Reading an Acidic Surface: Worked Problems in Minibinder Design

The target is a DUF4844 domain-containing protein from Hymenobacter, and the binder is a 65-residue minibinder. The site poses a mixed chemical problem. Glutamates and aspartates crowd one stretch of the target, which invites positive charge, but arginines sit among them and would repel it. A threonine offers hydrogen bonds, while a neighboring loop presents an exposed methionine that calls for nonpolar cover. How should a small binder answer all of this at once? Everything said here about structures and outcomes is computed, not measured, and whether any of these designs really binds is unknown.

Target sequence: MQTTLFQKLESYVTRNNFPLADWDQRGLMPSSEETQQEMQVALVDFLRFLQSCIATLAPGSKPLTLAVQEYLEEWDIIEFDTEEREYLYDLACEILLIVGVNPDDISI
Starting binder sequence: GMSPADAAEYQQLREQDRELAKRPKRSPEWREEMAEVLRRIATIGERYGLRGPPIRLIEAIEARQ

In silico complex, binder last:
């Protein structure tokens, strides 16, 4: 399970998460390529955090949910505008489902 | 898409959103300014089917909730 989950998370690390079609599908106006690169850096930091967590914490477990809550409270996305933060939170919710964390259990 | 005038205004509003987000204080003046910027973004975005900030978020900012 963890090997498969690690690979699913790695796919987000290596893909383009911000193609024009995905901005359109989410109802958001695209940001500059430079800003998208900065958004990718922030997303990768979250993904690497999760990959580290699932090495020792069970998917869907309460300890994993608590670790995620603490991380997201301090996630360094303050420099992005409202639409960019919405996109990042959309992706974070998709990614949390991969590791069995219900986004409804996260308060941010 | 967006008319050139709306696109220019939308881009200016997004720049204001970003600048306000970087401020370390959340004063009453900041709340009024941020709410106005987000309301204008939402108004323009609605014309073009964009998601935009939720009205409830804007109202919460104004009401300090």
């Amino acid at each position: 399970m963890q090997t498969t989950l690690f690979q699913k998370l790695e796919s987000y690390v290596t893909r383009n998460n911000f193609p024009l079609a995905d901005w359109d599908q989410r109802g958001l106006m695209p940001s500059s390529e430079e800003t998208q690169q900065e958004m990718q850096v922030a997303l990768v930091d979250f993904l690497r955090f999760l990959q580290s967590c699932i090495a020792t914490l069970a998917p869907g477990s309460k300890p994993l949910t608590l670790a995620v809550q603490e991380y997201l409270e301090e996630w360094d996305i303050i420099e992005f505008d409202t639409e960019e933060r919405e996109y990042l939170y959309d992706l974070a919710c998709e990614i949390l489902l991969i590791v069995g964390v219900n986004p409804d259990d996260i308060s941010i | 898409g967006m008319s050139p005038a709306d696109a220019a205004e939308y881009q200016q509003l997004r720049e204001q959103d970003r600048e306000l987000a970087k401020r370390p204080k959340r004063s009453p003046e900041w709340r009024e300014e941020m709410a106005e910027v987000l309301r204008r973004i939402a108004t323009i975005g609605e014309r073009y089917g964009l998601r935009g900030p939720p009205i409830r978020l804007i109202e919460a900012i104004e009401a300090r909730q």

In the starting model, binder helix 1 does most of the work. R14 and R18 form salt bridges with the target's acidic residues, including D81 and E84, and D17 hydrogen-bonds to target T82. In the binder's loop, L50 packs against target M29 and R51 pairs with target G27 and E86. Each mutant below is compared with the template, meaning the best design so far. All substitutions are in the binder.

1. Mutant 1 carries I61L, on helix 3. How does exchanging one nonpolar side chain for its isomer compare with the template?
Result: I61L is predicted to strengthen binding by a large margin, and it joins the template. Neither I61 nor L61 has a steady contact with the target, and R18 even loses its hydrogen bond to the backbone of target E79. The contacts therefore don't explain the gain; an effect on the binder's own packing is possible but unproven.

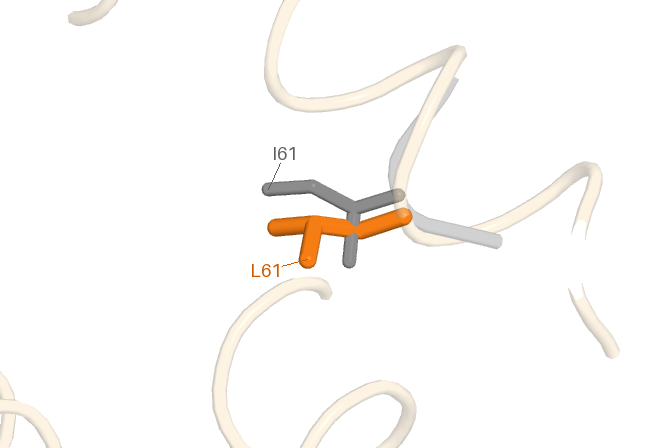
Close-up of I61L, old side chain gray and new one orange, with no target residue (blue) close enough to be drawn. In every panel, a dashed line is a polar contact in that particular model; the description keeps to bonds found in a majority of the models.

2. Mutant 2 combines R18M on helix 1 with L38I on helix 2. Can the interface do without the arginine's charge while the leucine changes shape?
Result: The pair underperforms the template in silico by a wide margin, and the template stands. R18 had salt bridges with target D81 and E84, and L38 packed against target T82. The mutant's predicted pose is too uncertain to read new contacts from. Methionine cannot form a salt bridge, which may contribute, but the pair alone cannot divide the blame.

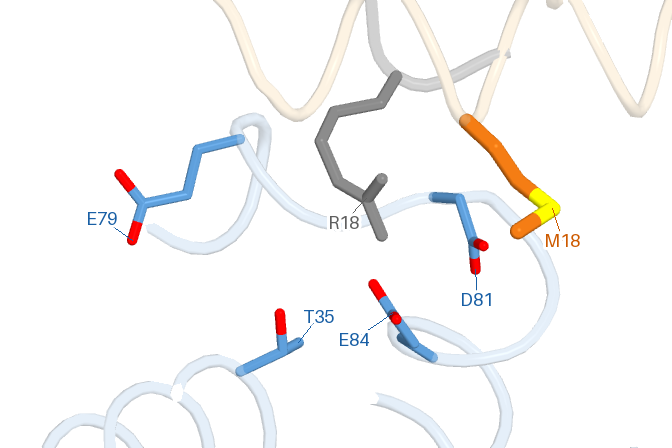
Close-up of R18M, with target residues T35, E79, D81 and E84.

3. Mutant 3 combines R18S and A21K, both on helix 1. What happens when a positive charge leaves one position and another appears three residues along?
Result: Binding is predicted to weaken greatly, so the template is unchanged. R18 had its salt bridges with target D81 and E84, while A21 only grazed target I78, F80 and R85. No trustworthy pose shows what replaces them. Serine, like methionine, cannot make the salt bridges, a plausible cause that A21K prevents us from isolating.

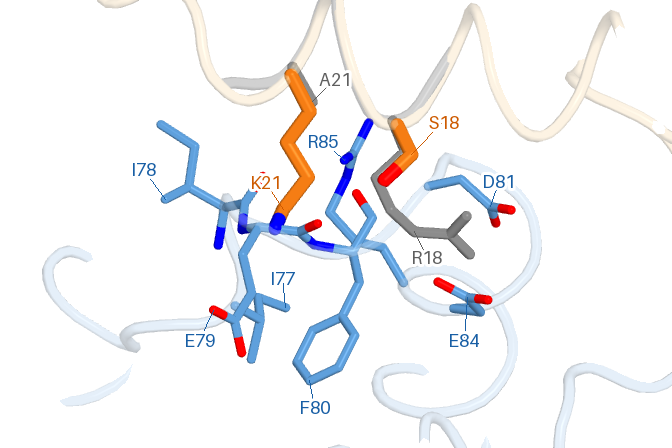
Close-up of A21K and R18S, the variant laid onto the earlier design's pose, with target residues I77, I78, E79, F80, D81, E84 and R85.

4. Mutant 4 carries E36R, on helix 2. Does reversing a charge matter here?
Result: E36R outperforms the template in silico by a plain margin and is carried forward. Neither E36 nor R36 steadily contacts the target, so direct contacts offer no explanation. A positive charge may suit this acidic surface from a distance, but that is only an inference.

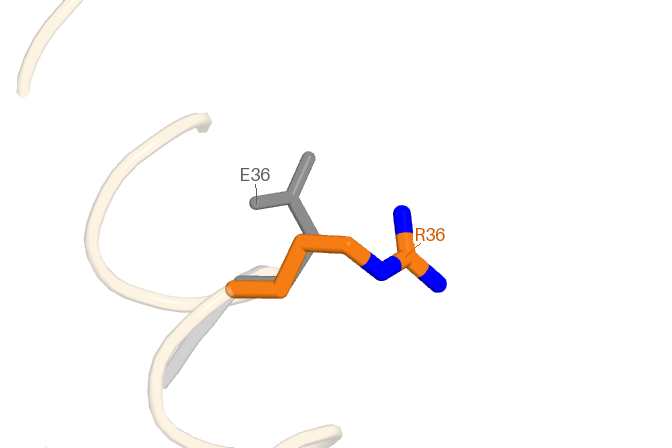
Close-up of E36R, with no target residue close enough to be drawn.

5. Mutant 5 combines P53R and P54N in the loop before helix 3. Can two prolines give way to polar side chains?
Result: The mutant is predicted to bind far more weakly, and the template is kept. P53 had only a marginal contact with target T82, whereas P54 packed against target E86. The new pose is not reliable enough to interpret. Losing two rigid prolines may loosen the loop, though the pair does not show which one matters.

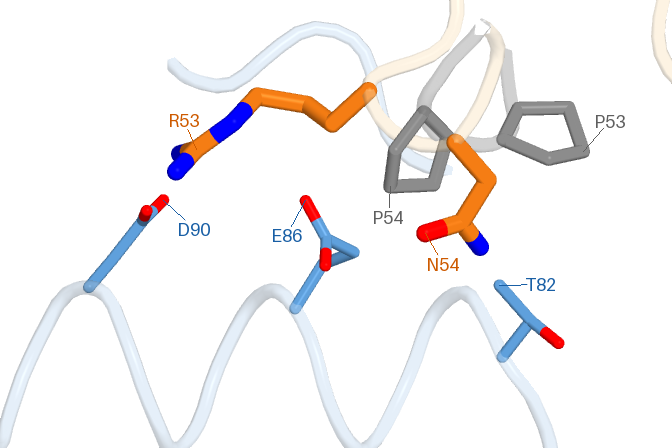
Close-up of P54N and P53R, the variant laid onto the earlier design's pose, with target residues T82, E86 and D90.

6. Mutant 6 carries L38I alone, on helix 2. Is isoleucine an adequate stand-in for leucine?
Result: L38I underperforms the template in silico by a large margin and is dropped. Before and after, the side chain makes only a glancing contact with target T82, so the contacts do not explain the drop. The two residues match in size and polarity but differ in shape, which may matter within the binder. This result also means that L38I could account for much of mutant 2's loss.

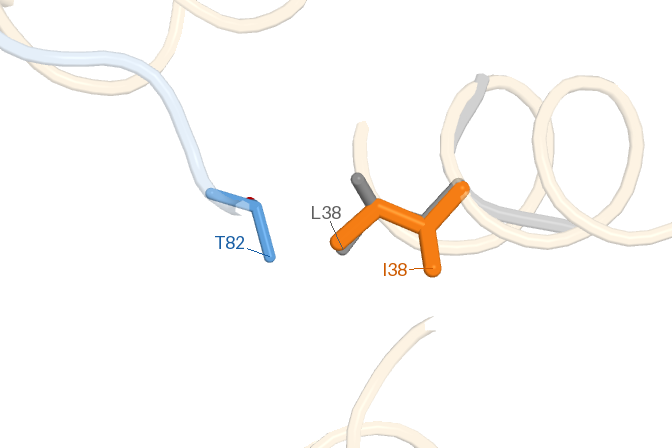
Close-up of L38I, with target residue T82.

7. Mutant 7 combines A21L on helix 1 with R56E on helix 3. What do a larger nonpolar side chain and a reversed charge do together?
Result: The pair is predicted to strengthen binding plainly, and both substitutions enter the template. A21 only brushed target I78, F80 and R85; L21 packs against target D81 and R85. Position 56 has no steady target contact in either form. Elsewhere, M2 packs on target M29, R18 hydrogen-bonds to the backbone of target E79, and K22 forms a salt bridge with E79. Leucine's larger surface may help, but the gain belongs to the pair.

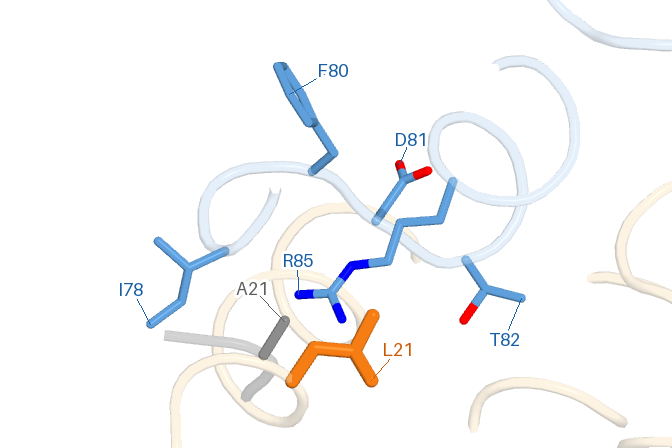
Close-up of A21L, with target residues I78, F80, D81, T82 and R85.

8. Mutant 8 combines D17S and R18E, neighbors on helix 1. Can this turn of the helix lose one negative charge and gain another next door?
Result: Binding is predicted to weaken greatly, and the template holds. D17 had hydrogen bonds to the side chain and backbone of target T82, despite sitting near the like-charged D81. R18 had salt bridges with target D81 and E84. The mutant gives no dependable pose. Glutamate at position 18 would likely be repelled by those acids, but D17S may share the blame.

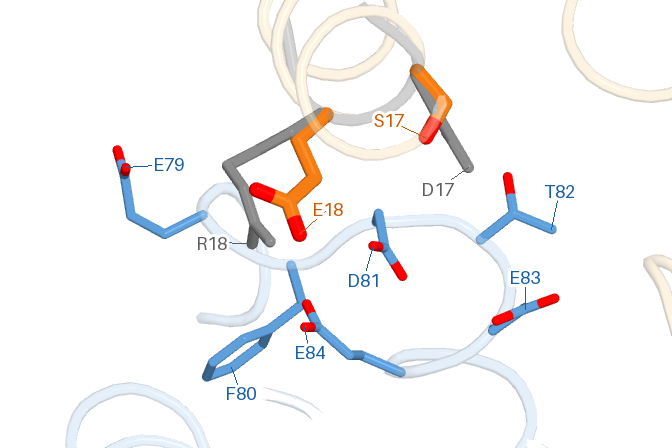
Close-up of R18E and D17S, the variant laid onto the earlier design's pose, with target residues E79, F80, D81, T82, E83 and E84.

9. Mutant 9 carries G52P, in the loop. Does a stiffer residue change matters beside target G27?
Result: G52P performs about level with the template in silico, so the template is retained. G52's faint contact with target G27 disappears, and M2 no longer packs on target M29. Neither loss carries a clear predicted cost, which suggests that both contacts are minor.

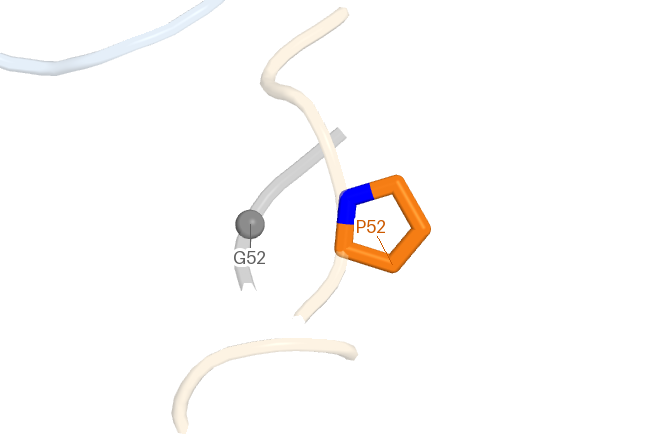
Close-up of G52P, the old binder laid onto the new pose, with no target residue close enough to be drawn.

10. Mutant 10 combines R18D and K22Y on helix 1. What if two positive side chains become one negative and one aromatic?
Result: The mutant falls far below the template in silico and is set aside. R18 had salt bridges with target D81 and E84, and K22 had one with target E79. No credible pose replaces them. Removing positive charge that faces acidic residues is a likely cause, though the two positions cannot be separated here.

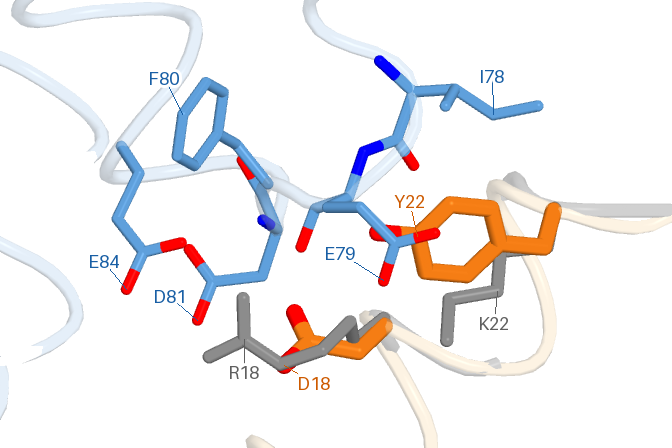
Close-up of R18D and K22Y, the variant laid onto the earlier design's pose, with target residues I78, E79, F80, D81 and E84.

11. Mutant 11 carries I41M, on helix 2. Does a longer, more flexible nonpolar side chain reach the target better?
Result: There is no meaningful predicted change, and the template stays. I41 lightly touched target E83, while M41 packs against it. The extra contact brings no visible benefit, perhaps because a nonpolar chain gains little beside a charged one.

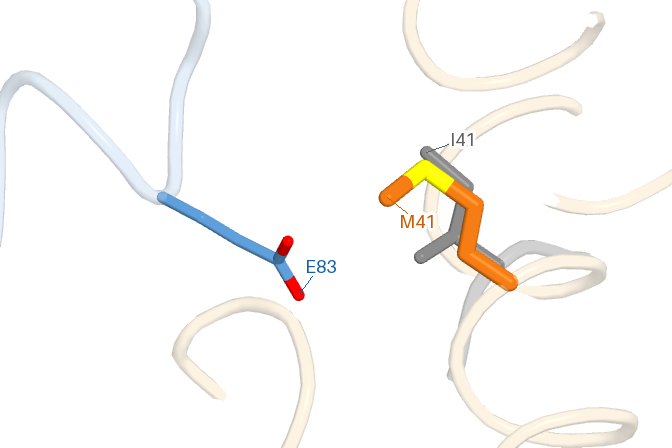
Close-up of I41M, with target residue E83.

12. Mutant 12 carries D17A, on helix 1. D17 sits near the target's like-charged D81; does removing its charge help?
Result: D17A is predicted to weaken binding greatly and is not kept. D17 hydrogen-bonded to target T82 through both that residue's side chain and its backbone. The mutant's pose is too doubtful to show replacements. Alanine's side chain cannot form hydrogen bonds, so their loss probably outweighs any relief from repulsion.

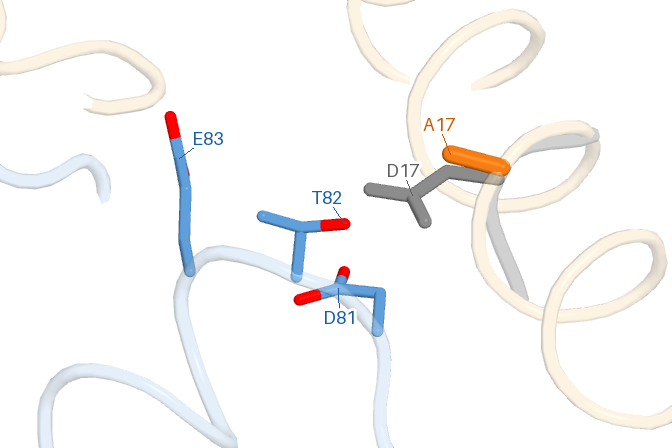
Close-up of D17A, the variant laid onto the earlier design's pose, with target residues D81, T82 and E83.

13. Mutant 13 carries D17Y. Can a large aromatic side chain with a hydroxyl group take the aspartate's place?
Result: D17Y underperforms the template in silico by a wide margin, and D17 remains. The same hydrogen bonds to target T82 are at stake, and again no firm pose emerges. Tyrosine can hydrogen-bond, so its much greater size may be the difficulty.

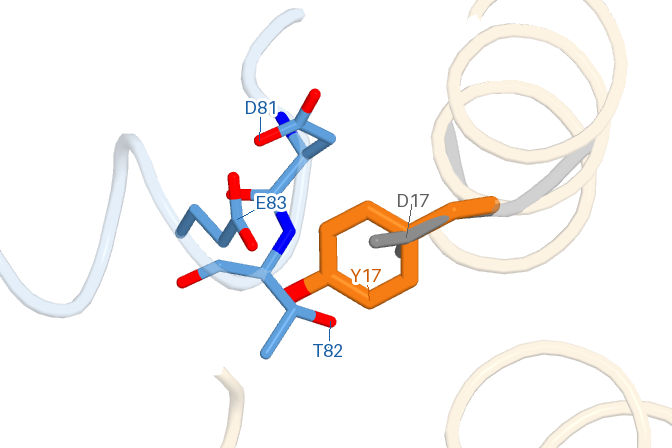
Close-up of D17Y, the variant laid onto the earlier design's pose, with target residues D81, T82 and E83.

14. Mutant 14 carries P53R alone, in the loop. Is an added positive charge useful near this acidic surface?
Result: P53R is predicted to weaken binding greatly, and P53 is retained. The proline scarcely met target T82, whereas R53 packs on target E83 and forms salt bridges with target E86 and D90. Yet it also lies near the like-charged target R26. Meanwhile, Y10 loses its hydrogen bond to target E83, and R14 loses its bond to the backbone of target M29. The new salt bridges may simply not repay what is disturbed.

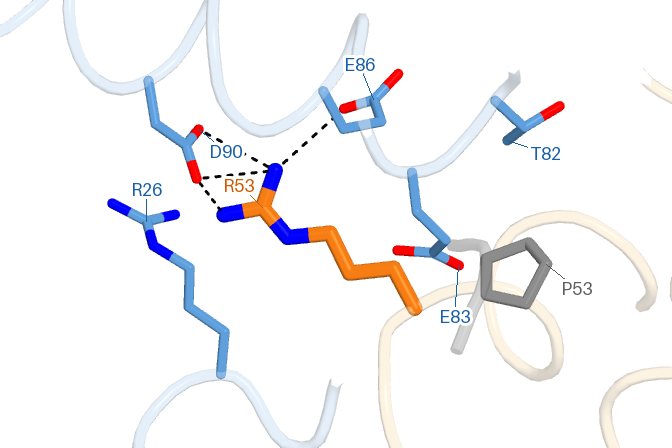
Close-up of P53R, with target residues R26, T82, E83, E86 and D90.

15. Mutant 15 carries L50Q, in the loop. Can a polar side chain serve beside target M29?
Result: L50Q lands far below the template in silico and is rejected. L50 packed on target M29; Q50 still does, and it adds packing on target G27 and a hydrogen bond to the backbone of target L28. More contacts do not mean a better prediction here. A polar side chain is probably a poorer partner for methionine than leucine is.

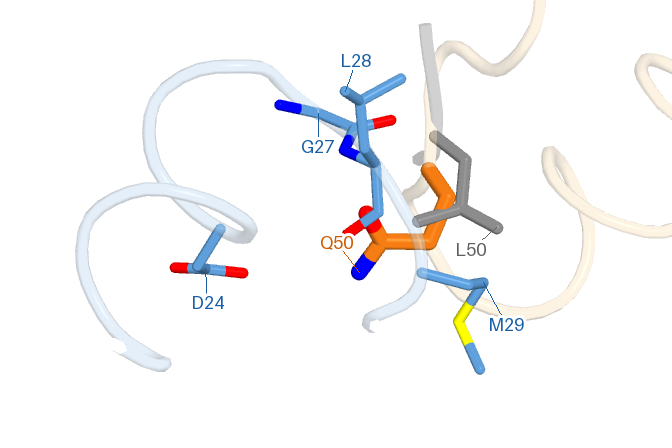
Close-up of L50Q, with target residues D24, G27, L28 and M29.

16. Mutant 16 combines R14L and L21F on helix 1. Can nonpolar bulk replace charge?
Result: Binding is predicted to weaken greatly, and the template is unchanged. R14 had salt bridges with target D81, E83 and E84, plus hydrogen bonds to S31 and the backbone of M29. L14 only packs on target T82 and E83, while F21 packs on target F80 and D81. The binder also settles in a different pose. Leucine cannot replace arginine's charge, a likely factor, but L21F may contribute.

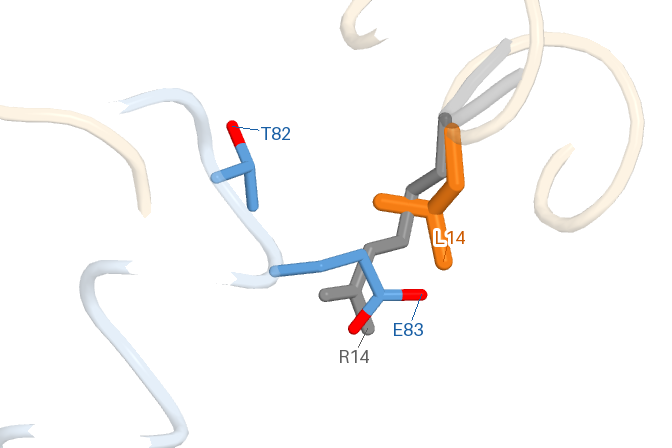
Close-up of R14L, the old binder laid onto the new pose, with target residues T82 and E83.

17. Mutant 17 combines L21M on helix 1 with L57D on helix 3. How do a subtle nonpolar exchange and a new negative charge fare together?
Result: The pair plainly underperforms the template in silico and is not adopted. M21 keeps the packing on target D81 and R85 and gains a backbone hydrogen bond to R85. D57 makes a slight contact with target T82, where L57 had no steady one. These contacts do not explain the drop, and the pair does not reveal which substitution causes it.

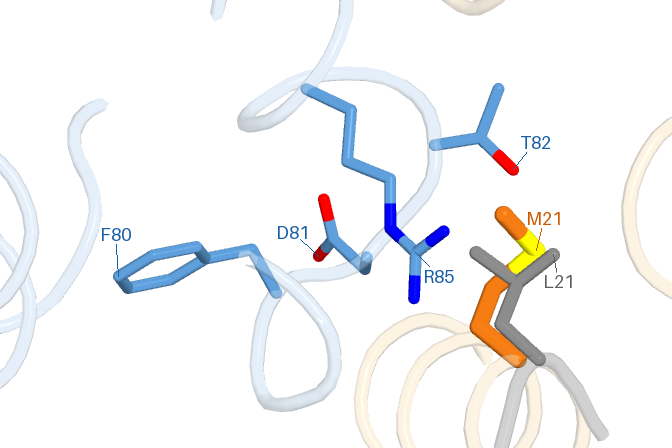
Close-up of L21M, with target residues F80, D81, T82 and R85.

The best design overall is therefore the template that emerges from mutant 7. It carries I61L, E36R, A21L and R56E, and it is predicted to bind far more strongly than the starting design.

Final binder sequence: GMSPADAAEYQQLREQDRELLKRPKRSPEWREEMARVLRRIATIGERYGLRGPPIELIEALEARQ

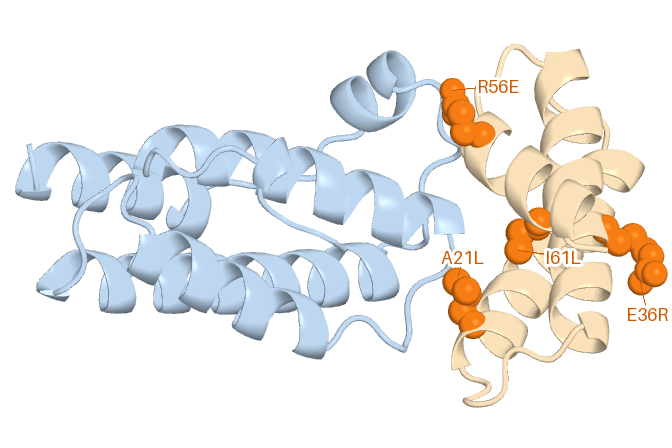
The whole final complex, target pale blue and binder pale orange, with the side chains that differ from the start as orange spheres.

What does this target want from a binder? The predictions favor a helix 1 that meets the acidic stretch with positive charge. R18 faces target D81 and E84, and every mutant that loses it fares far worse, although each carries a second substitution. R14 and K22 appear to play similar roles, on thinner evidence. Between them, D17 should stay: both alanine and tyrosine fail there alone, which points to a compact side chain that hydrogen-bonds to target T82. At position 21, leucine appears in the best design, but every change there came with a partner, so its own value is unsettled.

In the loop, the predictions favor a nonpolar L50 against target M29 and an unchanged P53. On helix 2, L38 should not become isoleucine, while I41M and the loop's G52P make little difference. Things to avoid are acidic residues facing the target's acids, polar replacements at L50, and the assumption that any added salt bridge helps. Finally, I61L and E36R are predicted to help without touching the target, so positions away from the interface deserve testing too.